Designing an antibody against a PqqD family protein

The target is a PqqD family protein from an Omnitrophica bacterium: MISKRMCRNEAIAWNVIEDKAVLLDRAEGRAIILNEVGSYIWRSLDTKMAASEIIALVSQHFNSGNIRIEKDIRFFLDELLRRDLIRMEEG

The starting antibody Fv, numbered sequentially along each chain, is: VH: QVQLVQSGSEVKKPGASVTVSCKASGYTFTNAIIHWVRQAPGQGLEWIGWIYFGDGETNYGQKFEDRVSMTRETSISTAYMELRSLRSDDTAVYYCLTQREFYDQLKEYWGQGTLVTVSS VL: DIQMTQSPSTLSASVGDRVTITCRASQTVDDYLAWYQQKPGKAPNILIYKANNLGNGVPARFSGGGSGTEFTLTISGLQPDDFATYYCQQDYSDTWTFGQGTKVEIK

Modelled complex:
Amino acid sequence: MISKRMCRNEAIAWNVIEDKAVLLDRAEGRAIILNEVGSYIWRSLDTKMAASEIIALVSQHFNSGNIRIEKDIRFFLDELLRRDLIRMEEG
Amino acid sequence: QVQLVQSGSEVKKPGASVTVSCKASGYTFTNAIIHWVRQAPGQGLEWIGWIYFGDGETNYGQKFEDRVSMTRETSISTAYMELRSLRSDDTAVYYCLTQREFYDQLKEYWGQGTLVTVSS
Amino acid sequence: DIQMTQSPSTLSASVGDRVTITCRASQTVDDYLAWYQQKPGKAPNILIYKANNLGNGVPARFSGGGSGTEFTLTISGLQPDDFATYYCQQDYSDTWTFGQGTKVEIK
Repeated sequence: MISKRMCRNEAIAWNVIEDKAVLLDRAEGRAIILNEVGSYIWRSLDTKMAASEIIALVSQHFNSGNIRIEKDIRFFLDELLRRDLIRMEEG
Repeated sequence: QVQLVQSGSEVKKPGASVTVSCKASGYTFTNAIIHWVRQAPGQGLEWIGWIYFGDGETNYGQKFEDRVSMTRETSISTAYMELRSLRSDDTAVYYCLTQREFYDQLKEYWGQGTLVTVSS
Repeated sequence: DIQMTQSPSTLSASVGDRVTITCRASQTVDDYLAWYQQKPGKAPNILIYKANNLGNGVPARFSGGGSGTEFTLTISGLQPDDFATYYCQQDYSDTWTFGQGTKVEIK
């Protein structure tokens, strides 16, 4: 039950430039630039959060009613996990 | 890079069914949404629906609800679209596609298309 | 379903021209409007998403405008590679709908 929370990988260099999060992907040697929503998700991970908590925050903040947004967030989080930009931790 | 490879062309009789497959390579689609879009010869684009790889949830266009079924096989990163009770106006190229959201630029990947011909 | 109507259906233009294609929605789609380019025998390519954001690798001569129910795609300085069919698409509702297309032909 408790293994569903996520946090940023502290070894990842990142900064906010023009309100967008810019992450250094060491595996590709390139910056990853997130859009407004992606940046909000990334910055929300200052604290450990489950996917459901992230979805709730995004839905409230952006007032989204589109059911695809939840699935898009889960896909995005899976990509960040796979790239080792975020990690699963027990709560 | 993500590549979507679809099954080969099909020739069917009216009343039959067809299944088109869409396999992802270079990427695992654990929680992807796969959309299906078709295009009849000389016509525009028509959305059929989507399937979510996470749990298999689907959302179909109203025109297709009674005749379409979308499934997926997660272990081989493959989506399937079955269209039943085929008519001649179902003759079209069928495309699968997926999007990667929340990056500065949207990335969208399309399959190569599958021609389905329905004729007597 | 939200109906999307493009105009014109066909336009003839020369290399170097500025062309504008319009798309009208039957109800508001806010800024959830995309533009696609399609060449014969190929899958469509996304050009513009969220009304005015360029897709990956799309040249700056393409631009999108509008919101709500009225949208435009502008090509500044038409190139030979731009002779194609263009579609608008709404992603506001649970379903996608496409405009009927605009064919841009060489004059």

All structures and effects described here are model predictions, untested by experiment.

Heavy-chain Tyr52, in CDR-H2, rests against the target's Lys71. Would a Tyr52Asn variant bind less well than the starting design, our baseline? Yes, far less well, by prediction, and it has no reliable pose. Asparagine probably lacks the broad surface that a ring offers a lysine's long chain.

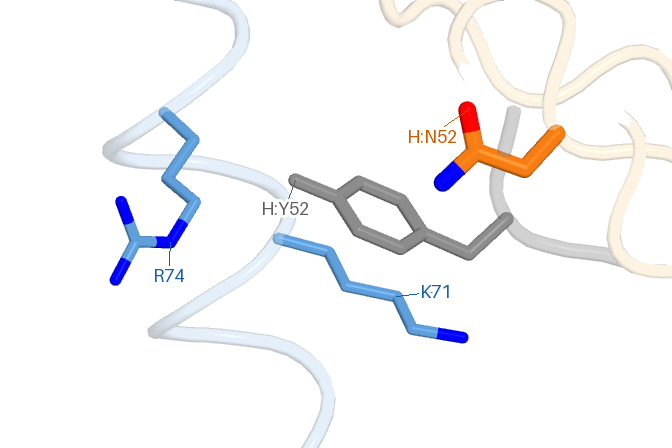
Heavy-chain Tyr52Asn is shown near Lys71 and Arg74, with the old side chain gray, the new one orange and target residues blue. In every panel, a dashed line is a polar contact in that particular model; a bond that most other predictions lack is treated as absent in the text.

Heavy-chain Glu57, in the same loop, forms a salt bridge with that lysine. Should Glu57Leu go into affinity maturation? No, it is predicted to undermine binding badly. The model cannot place the variant with confidence, plausibly because leucine has no charge to pair with the lysine.

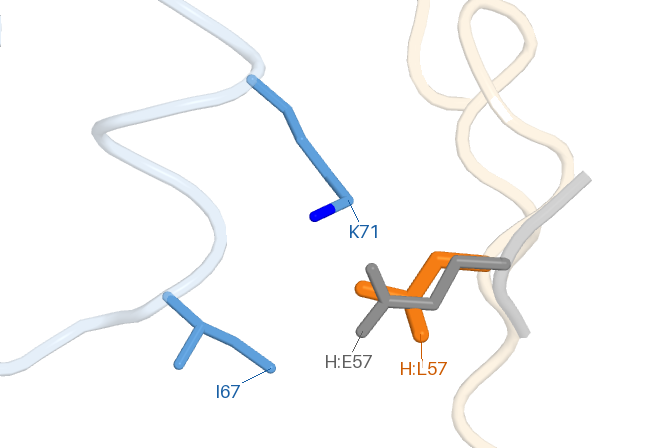
Heavy-chain Glu57Leu is laid onto the baseline pose beside target Ile67 and Lys71.

Heavy-chain Ile33, in CDR-H1, touches the target's Arg68 and Lys71, while light-chain Asp91, in CDR-L3, pairs with that arginine. What is the likely effect of Ile33Phe with Asp91Glu? A large predicted loss. Both keep their partners, and heavy-chain Asp55 gains a salt bridge to the lysine, but heavy-chain Trp50 loses touch with both target residues. The larger side chains may crowd this patch, though neither can be singled out.

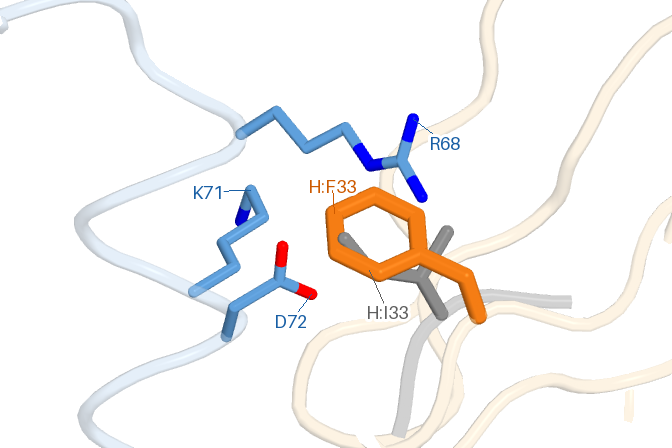
Heavy-chain Ile33Phe is shown with target Arg68, Lys71 and Asp72.

Heavy-chain Phe102, in CDR-H3, nestles among the target's Val37, Gly38, Ile69, Asp72, Ile73 and Phe76, and hydrogen-bonds backbone to backbone with its Asn35. Does Phe102Gly favour binding or disfavour it? The prediction strongly disfavours it, and no dependable pose emerges. Glycine presumably leaves this largely hydrophobic pocket empty and loosens the loop.

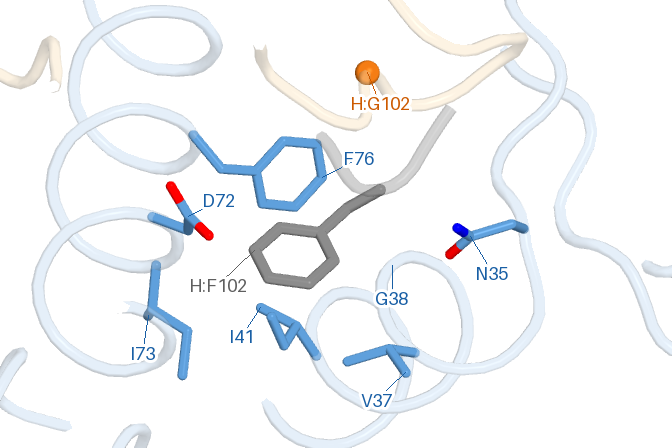
Heavy-chain Phe102Gly is laid onto the baseline pose among target Val37, Gly38, Ile73 and Phe76.

Light-chain Trp96 only grazes the target's Arg68. Would Trp96Ser, together with heavy-chain Tyr52Gln beside the target's Lys71, weaken binding? Yes, greatly, in the model. Each new residue keeps its predecessor's contact, although heavy-chain Ile33 parts from the arginine. Losing aromatic bulk may leave the loops poorly supported, but the contacts explain little.

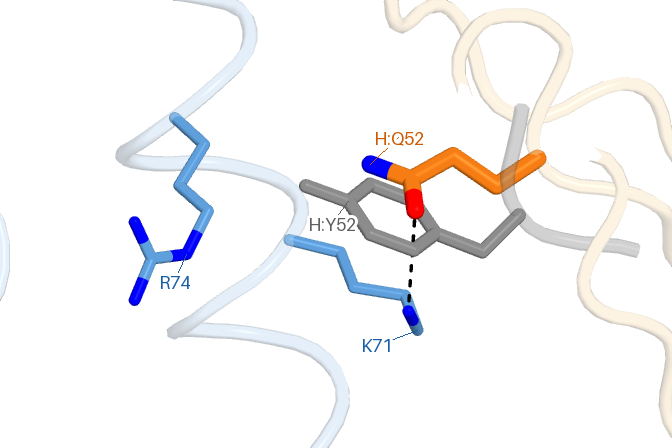
Heavy-chain Tyr52Gln is shown with target Lys71 and Arg74.

Return to heavy-chain Phe102 in its pocket. Does Phe102Ile belong in the next round? No, predicted binding falls steeply, and the pose is uncertain. Hydrophobicity alone seems insufficient: a shorter, branched side chain probably cannot fill the space as a flat ring does.

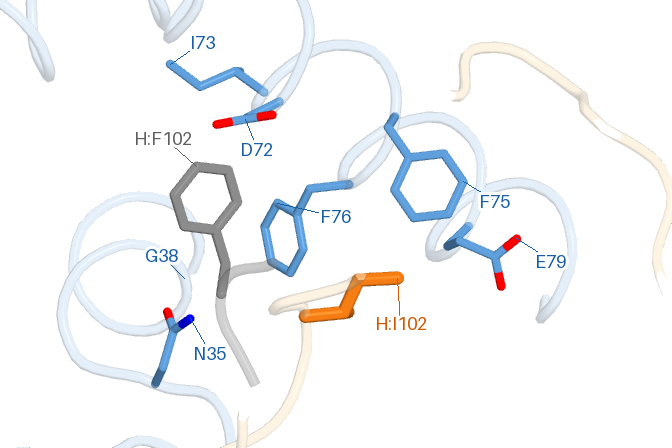
Heavy-chain Phe102Ile is shown with target Gly38, Asp72, Ile73 and Phe76.

What should we expect from heavy-chain Phe102Tyr, which adds a hydroxyl to that ring? A plain loss in predicted binding, though a milder one. Tyrosine keeps the backbone bond and most neighbours, exchanging the target's Ile69 for its Ile41. The ring seems to suit the pocket, while burying a polar tip probably carries a cost.

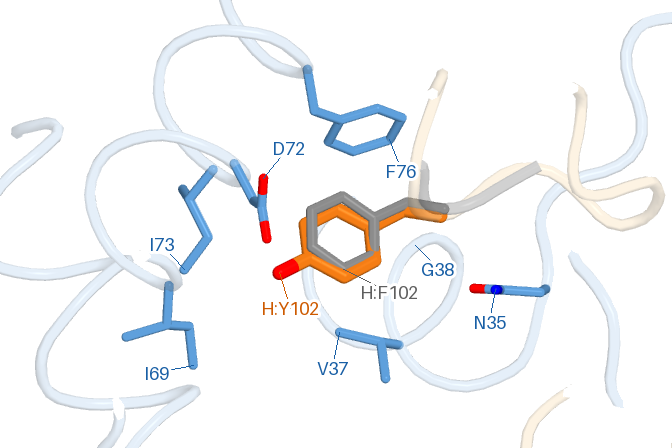
Heavy-chain Phe102Tyr is shown with target Val37, Ile69, Ile73 and Phe76.

Next door, heavy-chain Tyr103 lies against the target's Ile32, Leu34 and Phe76 and hydrogen-bonds with its Asn35 and Glu79. Does Tyr103Asn help or hinder? It hinders greatly, the model says. Asparagine bonds to the target's backbone at Ile33 and Asn35, but of the hydrophobic partners only Leu34 remains. The pose shifts, and heavy-chain Asn31 and Ala32 leave the target's Phe75. New hydrogen bonds apparently cannot replace the ring's packing.

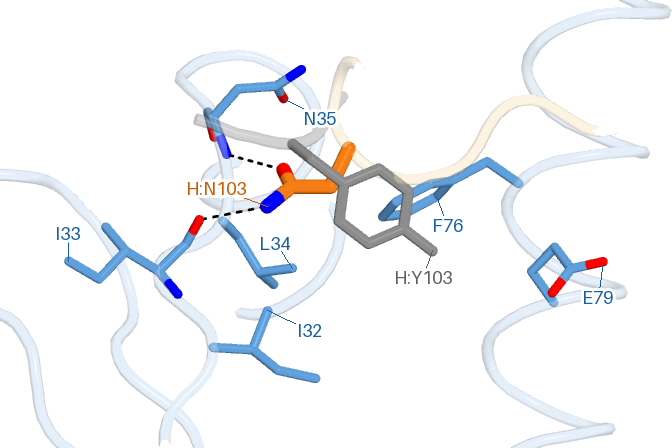
Heavy-chain Tyr103Asn is shown with target Ile32, Leu34, Phe76 and Glu79.

Heavy-chain Arg100 leans on the target's Phe75 and forms a salt bridge with its Glu79. Would Arg100Lys, with heavy-chain Tyr52Met beside the target's Lys71, bind less well than the baseline? Yes, much less well, as computed, with no trustworthy pose. Charge is preserved, but flexible chains replace two flat groups, and either swap could be responsible.

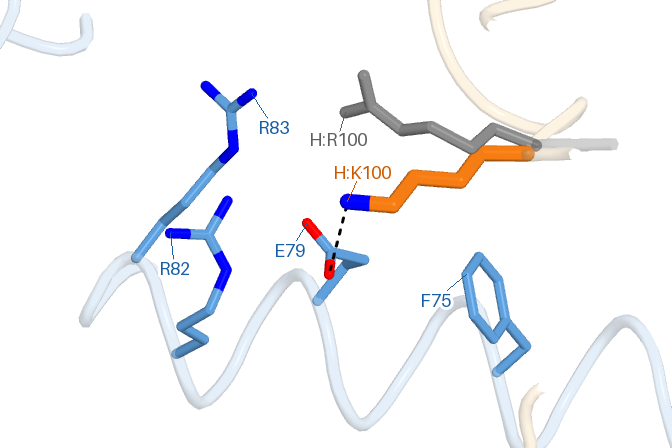
Heavy-chain Arg100Lys is shown with target Phe75, Glu79, Arg82 and Arg83.

Heavy-chain Thr98 just brushes the target's Phe75. Should Thr98Leu go forward with heavy-chain Tyr103Pro, which replaces the ring lying on the target's Leu34 and Phe76? No, predicted binding suffers severely and the placement is unreliable. Proline removes both the ring and a backbone hydrogen-bond donor, which could suffice, but leucine's share is unknown.

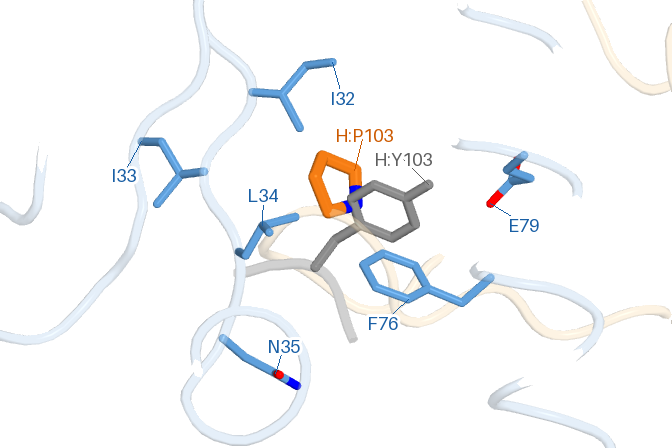
Heavy-chain Tyr103Pro is laid onto the baseline pose near target Leu34, Asn35 and Phe76.

Heavy-chain Tyr52 faces the target's positively charged Lys71, so what is the likely effect of Tyr52Asp? A large predicted loss, without a credible pose. As with asparagine, a short side chain probably cannot stand in for the ring, even with a complementary charge.

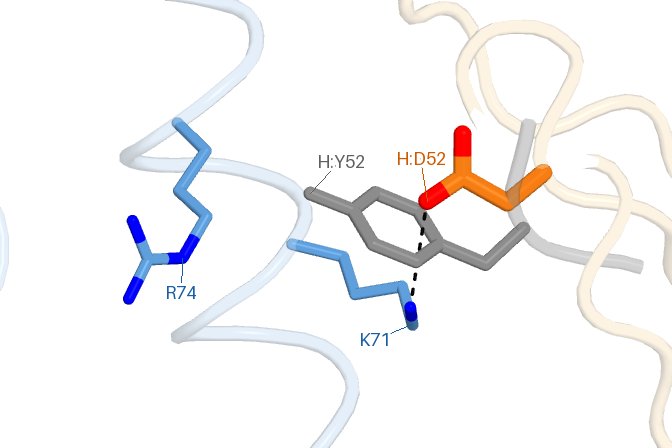
Heavy-chain Tyr52Asp is shown with target Lys71 and Arg74.

Heavy-chain Thr30, in CDR-H1, scarcely reaches the target's Asp78. Does Thr30Leu favour binding? It seems to make no real difference to the prediction, so the baseline stays. Leucine now touches the aspartate, while heavy-chain Trp50 and Glu57 give up some packing. There is apparently room here, but a greasy side chain offers a carboxylate little.

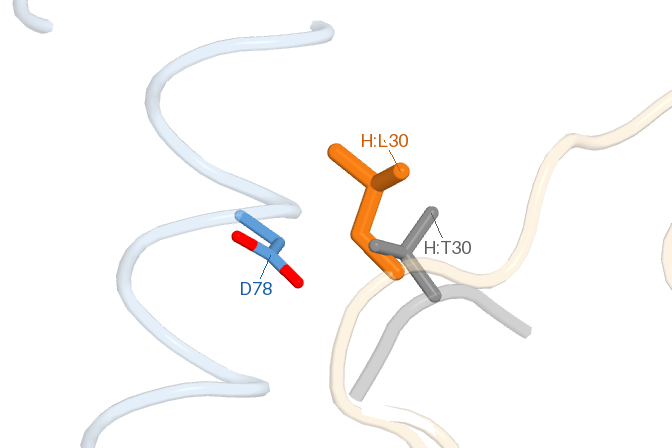
Heavy-chain Thr30Leu is shown with target Asp78.

Heavy-chain Asp104 pairs with the target's Lys20 and bonds backbone to backbone with its Ile33. Would Asp104Glu, with heavy-chain Tyr52Gln beside the target's Lys71, bind less well? Yes, plainly so in the prediction. Both retain their contacts and heavy-chain Asp55 reaches the lysine at 71, but heavy-chain Ile33 and Trp50 lose the target's Arg68. The missing ring is a suspect again, although glutamate's effect is not isolated.

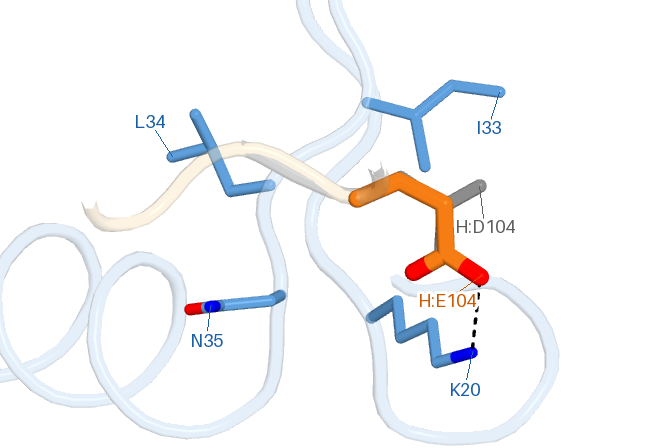
Heavy-chain Asp104Glu is shown with target Lys20 and Ile33.

Heavy-chain Glu101 sits against the target's Asp72, like charge beside like. Should Glu101Ser advance with heavy-chain Arg100Pro, which replaces the partner of the target's Phe75 and Glu79? No, the pair is predicted to damage binding heavily, and no convincing pose is found. Any relief from repulsion may be outweighed by a lost salt bridge or a distorted loop.

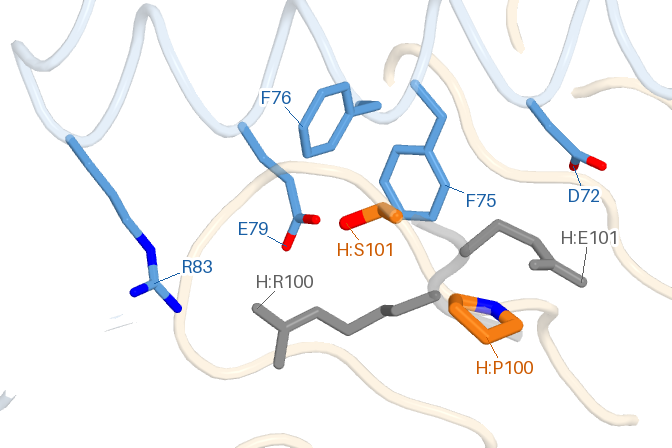
Heavy-chain Arg100Pro and Glu101Ser are laid onto the baseline pose near target Asp72, Phe75 and Glu79.

What follows if heavy-chain Glu57Asp shortens the partner of the target's Lys71 while heavy-chain Phe102Gly removes the ring from the pocket? Likely a large loss in modelled binding, with the pose unresolved. Glycine alone did as much, so we learn little about aspartate.

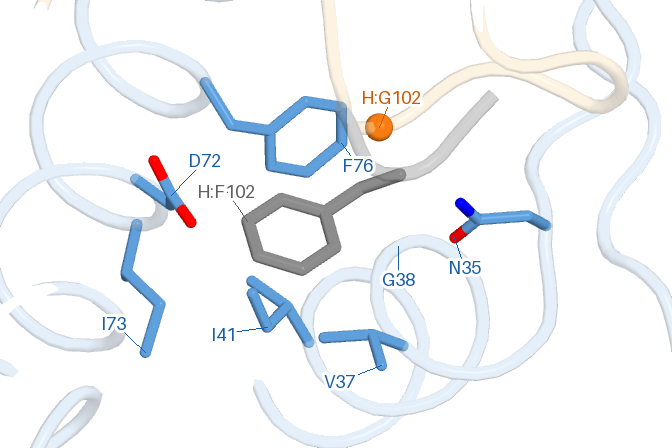
Heavy-chain Phe102Gly is shown with target Val37, Gly38, Ile73 and Phe76.

Take heavy-chain Thr30, at the fringe of the target's Asp78, and heavy-chain Glu101, against its Asp72. Do Thr30Arg and Glu101Pro together favour binding? They do, by prediction, and this variant becomes the baseline. Arginine forms a salt bridge with the target's Asp78, and proline touches its Asp72 and Phe75. Heavy-chain Phe102 also reaches the target's Ile41, though heavy-chain Tyr103 loses its bond to the target's Asn35. Added attraction, removed repulsion and a stiffer loop could all contribute, so the credit belongs to the pair.

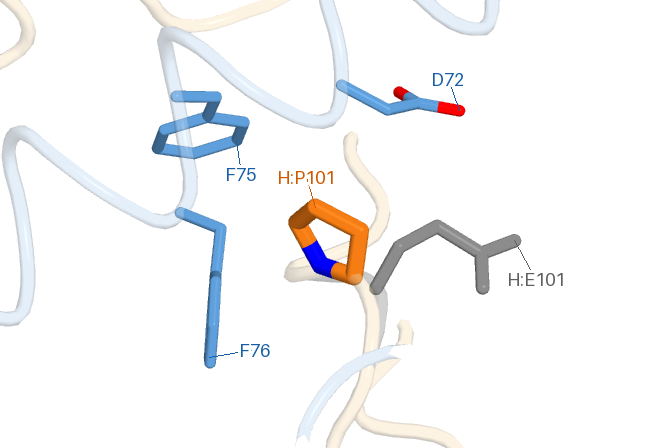
Heavy-chain Glu101Pro is shown with target Asp72, Phe75 and Phe76.

Heavy-chain Gln99, in CDR-H3, makes only glancing contact with the target's Phe75. Would Gln99Tyr bind less well than this new baseline? No, it is predicted to bind better, and it is kept. Tyrosine lies against the target's Asp72 and hydrogen-bonds with both that residue and Arg68. Its length and hydroxyl probably let an underused position engage this charged patch.

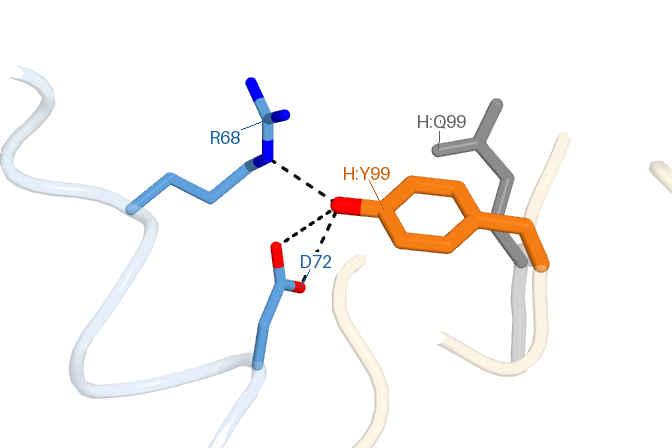
Heavy-chain Gln99Tyr is shown with target Arg68 and Asp72.

The best design therefore carries heavy-chain Thr30Arg, Gln99Tyr and Glu101Pro. It is predicted to bind far better than the start, with a confidently modelled interface.

Its sequence is: VH: QVQLVQSGSEVKKPGASVTVSCKASGYTFRNAIIHWVRQAPGQGLEWIGWIYFGDGETNYGQKFEDRVSMTRETSISTAYMELRSLRSDDTAVYYCLTYRPFYDQLKEYWGQGTLVTVSS VL: DIQMTQSPSTLSASVGDRVTITCRASQTVDDYLAWYQQKPGKAPNILIYKANNLGNGVPARFSGGGSGTEFTLTISGLQPDDFATYYCQQDYSDTWTFGQGTKVEIK

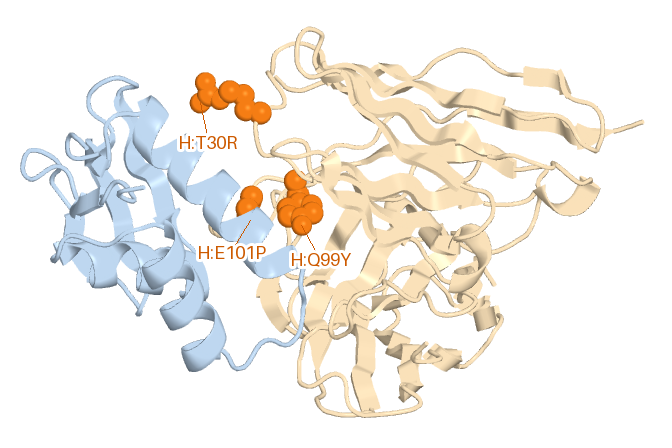
The final complex shows the target in pale blue, the binder in pale orange and the changed side chains as orange spheres.

What, then, does this target want? The predictions favour an aromatic core in heavy-chain CDR-H3: Phe102 in the pocket between the target's helices, and Tyr103 across the target's Ile32, Leu34 and Phe76. Around that core they favour matched charges, with heavy-chain Glu57 and the Tyr52 ring at the target's Lys71, and heavy-chain Tyr99 bridging its Arg68 and Asp72. Heavy-chain Arg30 facing the target's Asp78 and an uncharged heavy-chain Pro101 by its Asp72 are favoured as a pair. The salt bridges from heavy-chain Arg100, heavy-chain Asp104 and light-chain Asp91 to the target's Glu79, Lys20 and Arg68, respectively, look worth keeping, though none was edited alone.

The predictions argue against giving up the rings at heavy-chain 52, 102 and 103, adding a hydroxyl in the pocket, or making heavy-chain 57 hydrophobic. Gains look likeliest where a residue hardly reaches the target or faces a like charge.